Q: The target is BML-1, a C-type lectin from Bungarus multicinctus: YTCPIDWLPKNGLCYKVFSKHKTWFDAEKYCRKFKPGCHLASLHSNADAVEFSEYISDYLTGRGHVWIGLRDTKKKYIWEWTDRSRTDFLPWRKNQPDHFNNNEFCVEIVNFTGYLQWNDDNCAALRPFLCQCKY

The starting binder is a nanobody: QVQLVESGGGMVQPGGSLRLSCAASGFTFSRSQMSWVRRAPGKGPEWVSSINSDGGSTLYADSVKGRFTISRDNAKNTLYLQMNSLKPEDTALYYCAKLGFRRGRLKKDWGQGTQVTVSS

Co-folded model of the target and the binder:
Amino acid sequence: YTCPIDWLPKNGLCYKVFSKHKTWFDAEKYCRKFKPGCHLASLHSNADAVEFSEYISDYLTGRGHVWIGLRDTKKKYIWEWTDRSRTDFLPWRKNQPDHFNNNEFCVEIVNFTGYLQWNDDNCAALRPFLCQCKY
Amino acid sequence: QVQLVESGGGMVQPGGSLRLSCAASGFTFSRSQMSWVRRAPGKGPEWVSSINSDGGSTLYADSVKGRFTISRDNAKNTLYLQMNSLKPEDTALYYCAKLGFRRGRLKKDWGQGTQVTVSS
């Protein structure tokens, strides 16, 4: 398979980080508009997390937390990917997730962790985001 | 030219401890994420741990969580792996690794490794 120019090929999918800032829901909508099978990215291993951290850091030069496709739809600490893949990898930052002020239900990769660890955050926050697509 | 030199390996009994070091040169160490990778006999490479550029955030493979601690000294350009409560399953050649991306391409640099052998 072949990815578009500037998209990162990995695991049979294509990934791209976008520096424009969107709410979590608008970011998911943006990813989906490329074609059927596009979403905010899901991540499933430490090896993937490490590789994506270097990709994101290089592209964004450390600026901004990054939305990924995980959220707690029912507000019960049940984290679900928008692509409906298995939730099998959760590298939370220390003391996360905490649903701070009962107001944080979307998941971001945290810039000051070197993009290695995740936080739950208010879905209305404006962030860069990582898309994945099946091409 | 990236150079990574691992040291501190050796033979140790189960339950023992070792501290690995990696001397780094040829790149800006203080701006680089670093990793430890190991290769057990007859197996492919297994990621062990990673640390961000300032040392504030770490990740560990499930098999080593709570036993191994990754750290770095940016003033000395040195990466460390403190290994406690060692098990025979930790026997491997341990590599210091620098991963990076440049224009969408993964670049991997690693040293020659240092051997850790855990046996009674």
């Amino acid at each position: 398979y072949t990815c578009p120019i500037d998209w990162l090929p990995k695991n049979g999918l294509c990934y791209k980080v976008f520096s424009k800032h969107k709410t979590w829901f608008d970011a998911e909508k943006y990813c989906r508009k490329f074609k059927p099978g596009c979403h905010l990215a899901s991540l499933h291993s430490n090896a993937d997390a490490v590789e994506f951290s270097e990709y994101i850091s290089d592209y964004l030069t450390g600026r901004g937390h990054v939305w990924i496709g995980l959220r707690d739809t029912k507000k019960k600490y049940i984290w679900e990917w928008t692509d409906r893949s298995r939730t099998d990898f959760l590298p939370w930052r220390k003391n996360q997730p905490d649903h701070f002020n009962n107001n944080e239900f979307c998941v971001e990769i945290v810039n000051f962790t070197g993009y290695l660890q995740w936080n739950d955050d208010n879905c209305a926050a404006l962030r860069p985001f990582l898309c994945q697509c099946k091409y | 030219q990236v150079q990574l030199v691992e040291s501190g390996g050796g033979m140790v009994q189960p339950g023992g401890s070792l501290r690995l070091s990696c001397a780094a040169s040829g790149f800006t160490f203080s701006r680089s994420q670093m990793s430890w990778v190991r290769r057990a006999p007859g197996k492919g490479p297994e990621w062990v741990s990673s640390i961000n550029s300032d040392g504030g955030s770490t990740l560990y493979a499930d098999s080593v969580k709570g036993r191994f601690t990754i750290s770095r000294d940016n003033a000395k350009n040195t990466l460390y792996l403190q290994m406690n409560s060692l098990k025979p399953e930790d026997t491997a050649l341990y590599y210091c690794a620098k991963l990076g991306f440049r224009r969408g391409r993964l670049k991997k640099d690693w040293g020659q490794g240092t051997q850790v052998t855990v046996s009674s």

How does it sit on the target?

A: The structures and binding outcomes here are all computed, not measured. Numbering runs sequentially along each chain, without an antibody scheme.

In CDR1, Gln33 hydrogen-bonds to target Ser53 and Glu54 and rests against Glu54 and Leu116. CDR2 meets a target loop: binder Asn52 hydrogen-bonds to the backbone of Phe112 and Thr113, Ser57 leans on Thr113, the Thr58 backbone bonds to Gln117, and Leu59 touches Leu116. Framework Trp47 covers target Asn46 and Val50. In CDR3, Leu99 meets target Glu54, Leu106 meets Glu51, and Phe101 spans Leu8, Glu51, Glu54, Tyr55 and Asp58, a mostly helical patch.

Q: With that design as the reference, does Ser35Asn in CDR1 sacrifice binding strength?

A: Yes, predicted strength drops. Ser35 only grazes target Val50, and the mutant has no reliable pose. The larger amide may lack room.

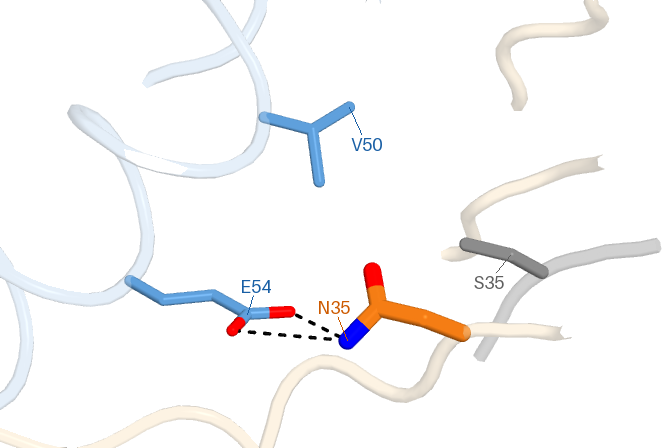
Ser35Asn near target Val50 and Glu54, with the old side chain gray, the new one orange and target residues blue. The close-ups each come from a single predicted structure, whose polar contacts are dashed; only those that persist from model to model count as bonds in the text.

Q: What's Leu99Tyr in CDR3 likely to do to binding?

A: Likely diminish it. Leu99 lies against target Glu54, where a long phenolic ring may fit less well, though the mutant cannot be placed with confidence.

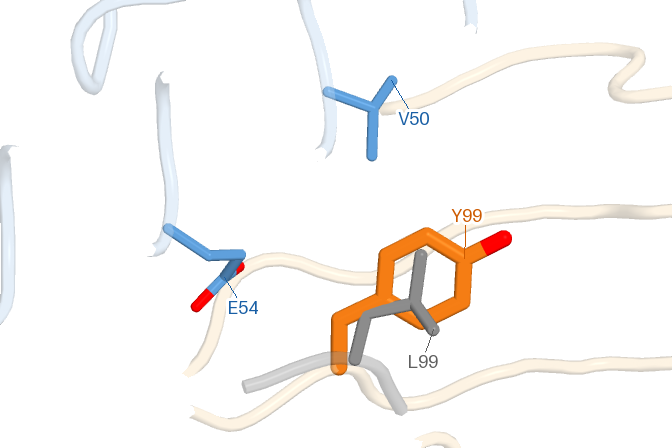
Leu99Tyr beside target Val50 and Glu54.

Q: Should Ser57Gly with Leu106Ile be avoided?

A: No, the pair boosts predicted binding and becomes the reference. In CDR2, Gly57 gives up serine's packing against target Thr113 and only brushes the loop. In CDR3, Ile106 keeps target Glu51 and adds Glu54. Binder Asn52 gains contact with target Gly114 but loses its bond to Phe112, while binder Gln33 loses its packing. Neither substitution can take the credit alone.

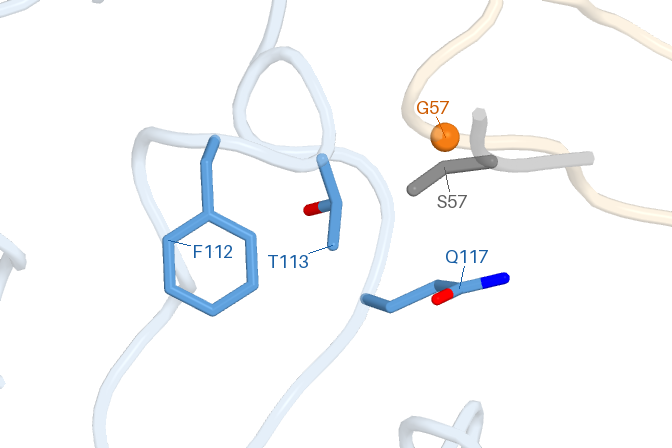
Ser57Gly with target Phe112, Thr113 and Gln117.

Q: Do Leu59His and Leu99Thr together weaken or strengthen binding?

A: They weaken it greatly in the prediction. In this reference, Leu59 skims a largely nonpolar target patch including Val50, Pro91 and Leu116, and Leu99 rests on target Val50. No dependable pose emerges for the mutant. Replacing leucines with polar residues may cost hydrophobic contact at either site.

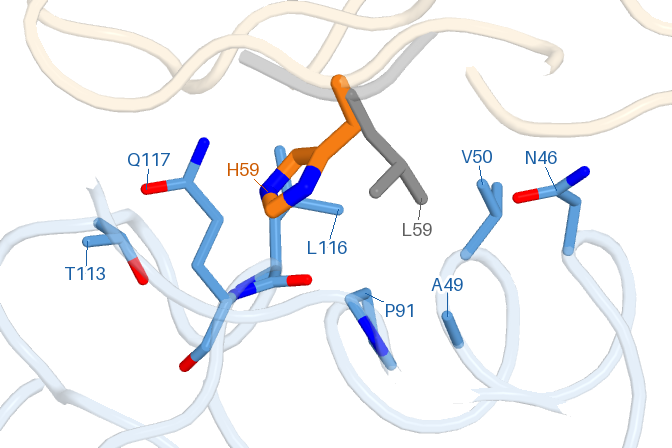
Leu59His laid onto the earlier design's pose, near target Val50, Pro91 and Leu116.

Q: Weaker or stronger: the binder with Gly56Ser in CDR2?

A: Much weaker, as modelled. Gly56 lightly touches target Phe112 and Thr113, and the mutant's placement is uncertain. The turn may need a backbone shape that glycine adopts most easily.

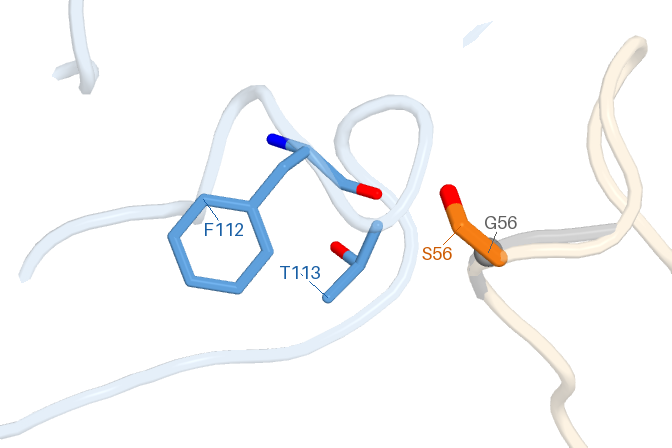
Gly56Ser overlaid on the earlier pose, beside target Phe112 and Thr113.

Q: Does Gly100Leu with Ile106Leu, both in CDR3, sacrifice strength?

A: Yes, a large loss is predicted. Gly100 just reaches target Glu54, and Ile106 sits against Glu51 and Glu54; the mutant has no trustworthy pose. Since the starting design accommodates Leu106, bulk at position 100 is the likelier cause, but the pair does not isolate it.

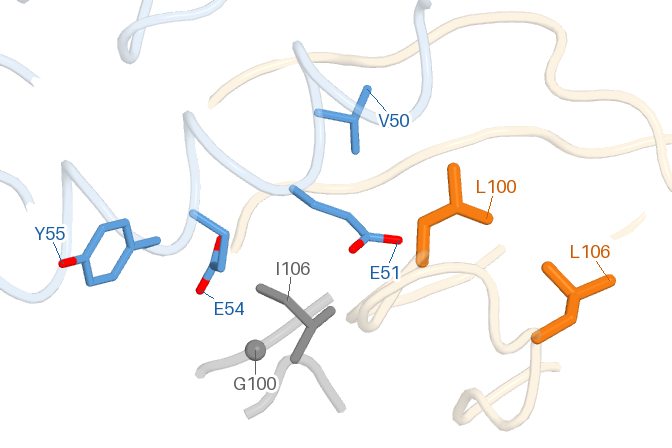
Gly100Leu and Ile106Leu on the earlier pose, with target Val50, Glu51, Glu54 and Tyr55.

Q: What's Gly57Ala likely to do?

A: Likely enhance binding, so this mutant becomes the reference. Where glycine hardly meets the loop, alanine nestles against target Thr113 and Gln117, suggesting that a methyl group fills a small gap. Binder Asn52 gains a backbone hydrogen bond to target Thr113 and loses its packing with Gly114, while binder Ile106 loses target Glu54.

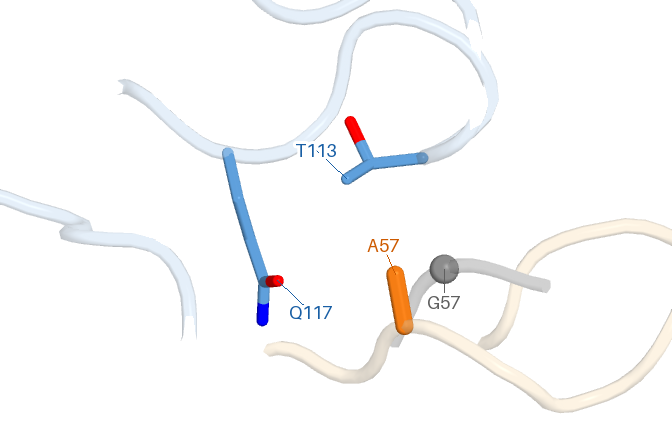
Gly57Ala with target Thr113 and Gln117.

Q: Should Ser50Phe in CDR2 be avoided?

A: Yes, computed binding drops sharply. Binder Ser50 scarcely touches target Val50, whereas phenylalanine presses against both Val50 and Leu116. The added hydrophobic contact does not explain the loss, though the ring may crowd the interface.

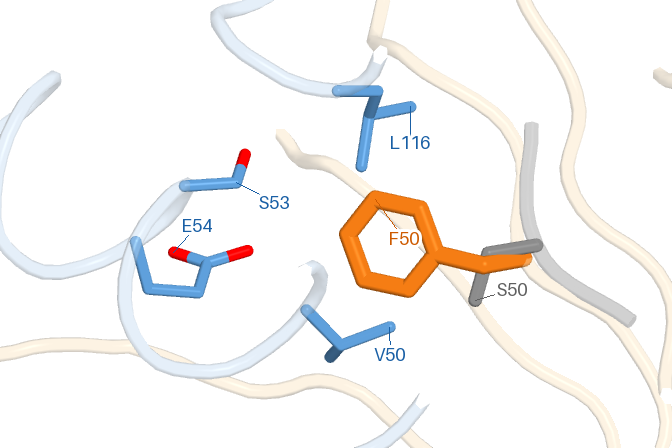
Ser50Phe among target Val50, Ser53, Glu54 and Leu116.

Q: Does Gln33Asn in CDR1 weaken or strengthen binding?

A: It strengthens predicted binding and is carried into the reference. Glutamine hydrogen-bonds to Ser53 and Glu54 on the target helix; asparagine bonds instead to the backbone of target Gly114, keeping contact with Leu116. The shorter amide seems better matched to the loop, even though binder Asn52 loses its bond to target Thr113.

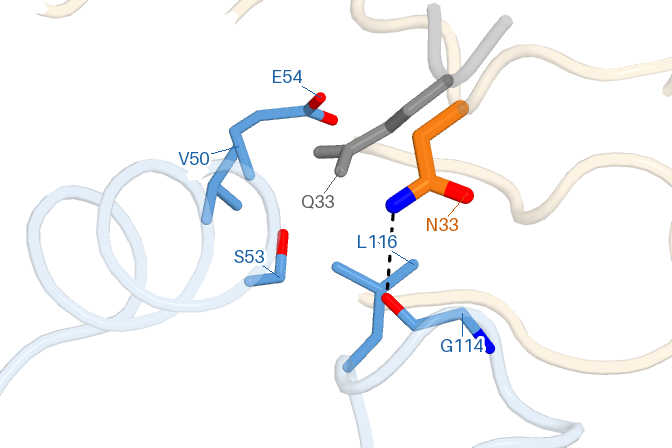
Gln33Asn with target Ser53, Glu54, Gly114 and Leu116.

Q: Weaker or stronger: the binder with Ala57Leu and Phe101Ile?

A: Far weaker, by prediction. Ala57 fits against target Thr113 and Gln117, and Phe101 covers target Leu8, Glu54, Tyr55 and Asp58. The mutant gives no convincing pose. Extra bulk at 57, loss of the broad ring at 101, or both could be responsible.

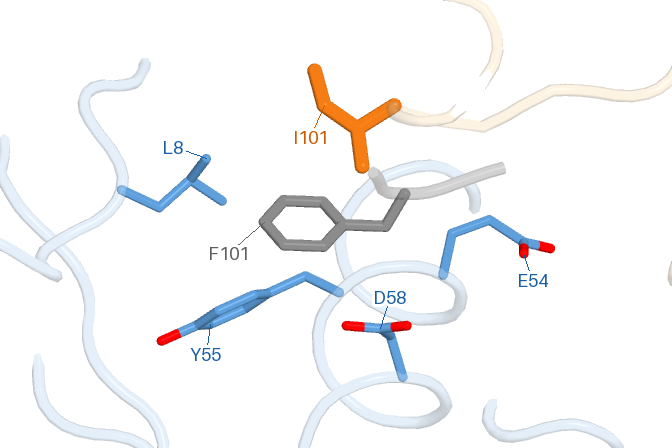
Phe101Ile superimposed on the earlier pose, with target Leu8, Glu54, Tyr55 and Asp58.

Q: Does Ala57Thr sacrifice binding strength?

A: Yes, the modelled loss is large. Threonine keeps target Thr113 and Gln117 and adds Leu116, while binder Leu59 and Leu99 gain target Gln117 and Glu51, respectively. But binder Thr58 loses its backbone bond to target Gln117, and binder Asn33 and Phe101 lose packing with target Leu116 and Glu54. A branched side chain may nudge the whole interface out of register.

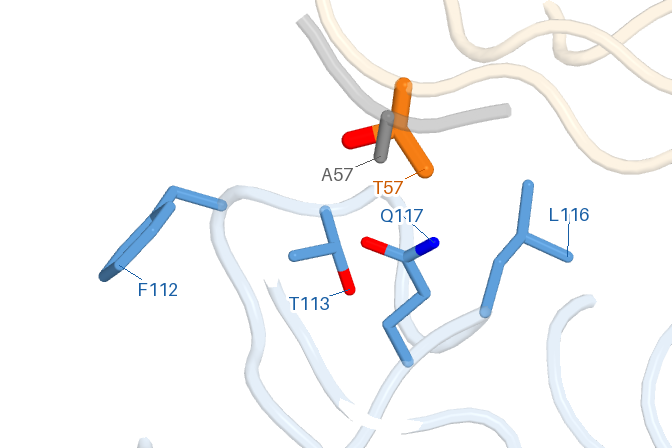
Ala57Thr beside target Phe112, Thr113, Leu116 and Gln117.

Q: What's Ile51Val in CDR2 likely to do?

A: Likely nothing much, and the reference keeps isoleucine. Both residues only graze target Leu116, so the extra carbon seems unimportant there. Binder Leu99 picks up target Glu51 without evident benefit.

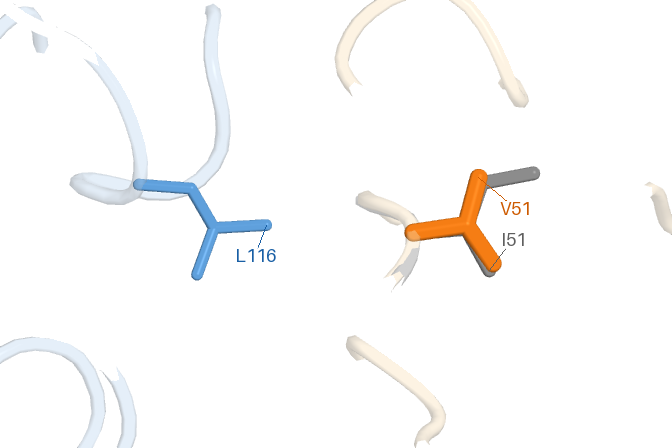
Ile51Val near target Leu116.

Q: Should Asn52Thr with Phe101His be avoided?

A: Yes, binding is expected to fall steeply. Asn52 bonds to the backbone of target Phe112 and leans on Thr113, while Phe101 covers the patch around target Tyr55. The mutant cannot be positioned reliably. Threonine may miss the hydrogen bond, and the more polar histidine may pack poorly, but their effects cannot be separated.

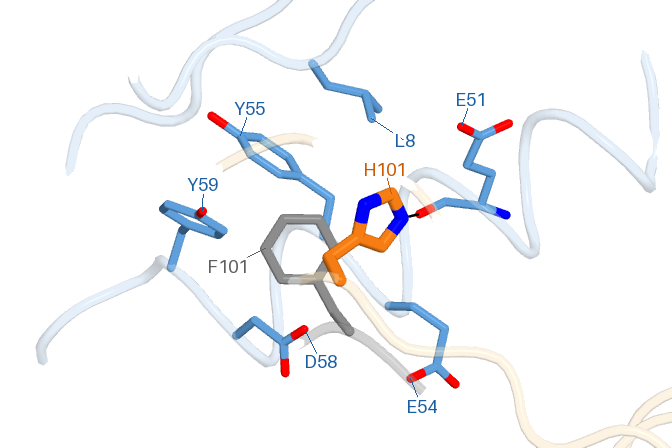
Phe101His with target Leu8, Glu54, Tyr55 and Asp58.

Q: Does Leu59Trp weaken or strengthen binding?

A: It weakens computed binding severely. Leu59 makes a nonpolar contact with target Leu116, and no clear pose emerges with tryptophan. The indole is probably too large for that space.

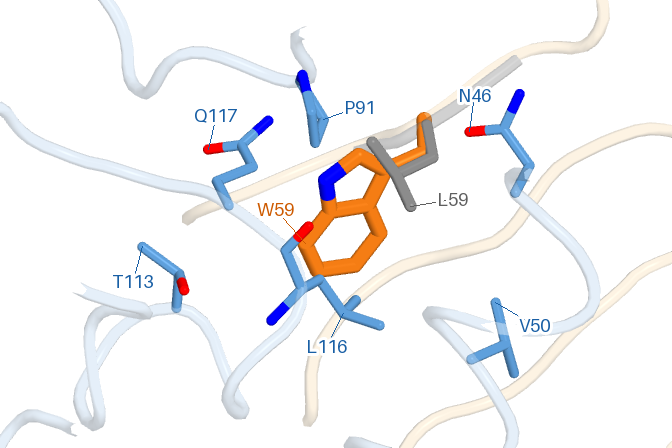
Leu59Trp laid onto the earlier pose, near target Val50, Pro91 and Leu116.

Q: Weaker or stronger: the binder with Asn52Gly?

A: Weaker, according to the prediction. Glycine loses the amide's hydrogen bond to target Phe112 and only brushes Thr113 and Leu116. A salt bridge from binder Lys108 to target Glu51 also disappears. Asparagine apparently helps anchor CDR2 to the loop.

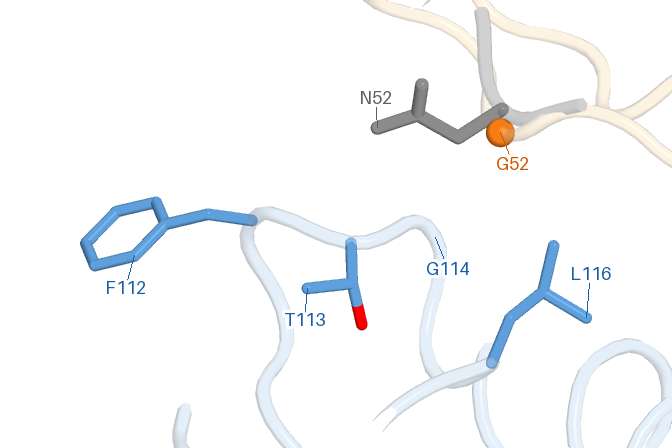
Asn52Gly with target Phe112, Thr113, Gly114 and Leu116.

Q: Does Asn33Tyr sacrifice strength?

A: Yes, a great deal of predicted strength. Asn33 bonds to the backbone of target Gly114 and touches Leu116, while the mutant's pose is unresolved. A bulky ring probably cannot reproduce that compact polar contact.

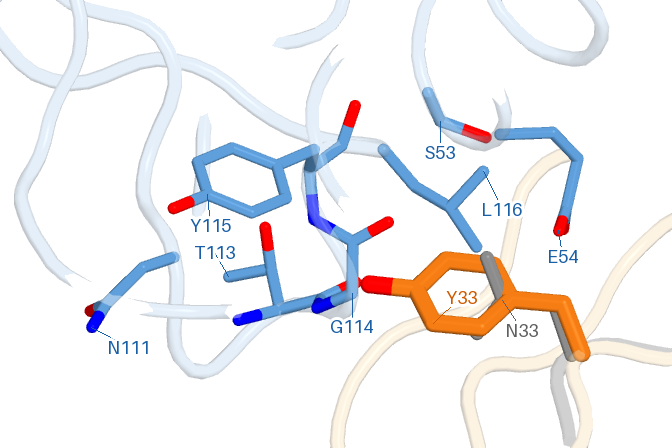
Asn33Tyr overlaid on the earlier pose, with target Ser53, Glu54, Gly114 and Leu116.

Q: What are Ala57Tyr and Leu59His together likely to do?

A: Likely diminish binding greatly. Ala57 meets target Thr113 and Gln117, and Leu59 meets target Leu116; the mutant's contacts are too uncertain to describe. Crowding at 57 would fit the threonine result, but histidine at 59 may also contribute.

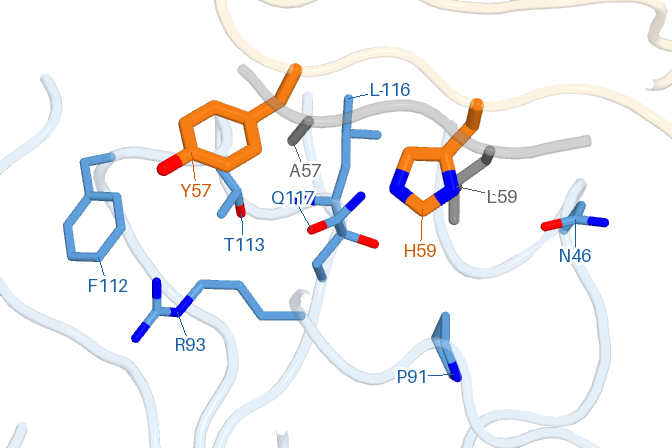
Ala57Tyr and Leu59His with target Pro91, Thr113, Leu116 and Gln117.

Q: Which design ranks highest overall?

A: The one carrying Gln33Asn, Ser57Ala and Leu106Ile: QVQLVESGGGMVQPGGSLRLSCAASGFTFSRSNMSWVRRAPGKGPEWVSSINSDGGATLYADSVKGRFTISRDNAKNTLYLQMNSLKPEDTALYYCAKLGFRRGRIKKDWGQGTQVTVSS

It is predicted to bind far better than the starting design, with moderate confidence in its modelled interface.

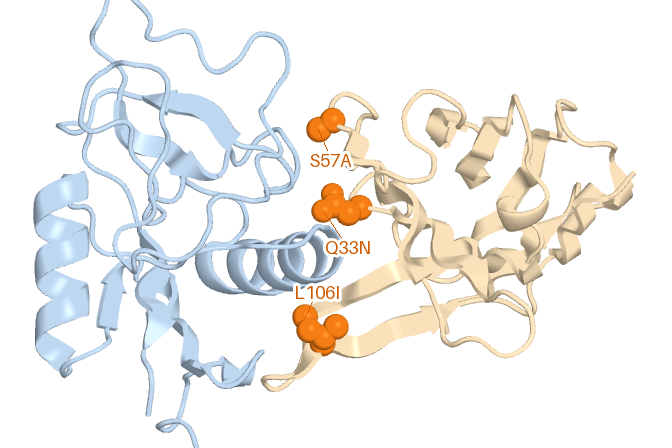
The whole final complex, with the target pale blue, the binder pale orange and side chains that differ from the start as orange spheres.

Q: What does this target want from a binder?

A: The predictions favor compact side chains along the target loop from Phe112 to Gln117. Binder Asn33 and Asn52 offer short amides to its backbone, Ala57 supplies just a methyl group, the Thr58 backbone bonds to target Gln117, and Leu59 meets target Leu116.

On the helical face, they favor hydrophobic cover: binder Trp47 over target Asn46 and Val50, Leu99 against target Glu54, and the Phe101 ring across target Leu8, Glu54, Tyr55 and Asp58. Target Glu51 takes packing from binder Ile106 and a positive charge from Lys108, although no mutant isolates the contribution of either.

They disfavor enlarging binder Ser35, Ser50, Gly56 or Ala57, removing the amide at 52, and placing large aromatics at 33, 59 or 99. Close fit appears to matter more here than added contact.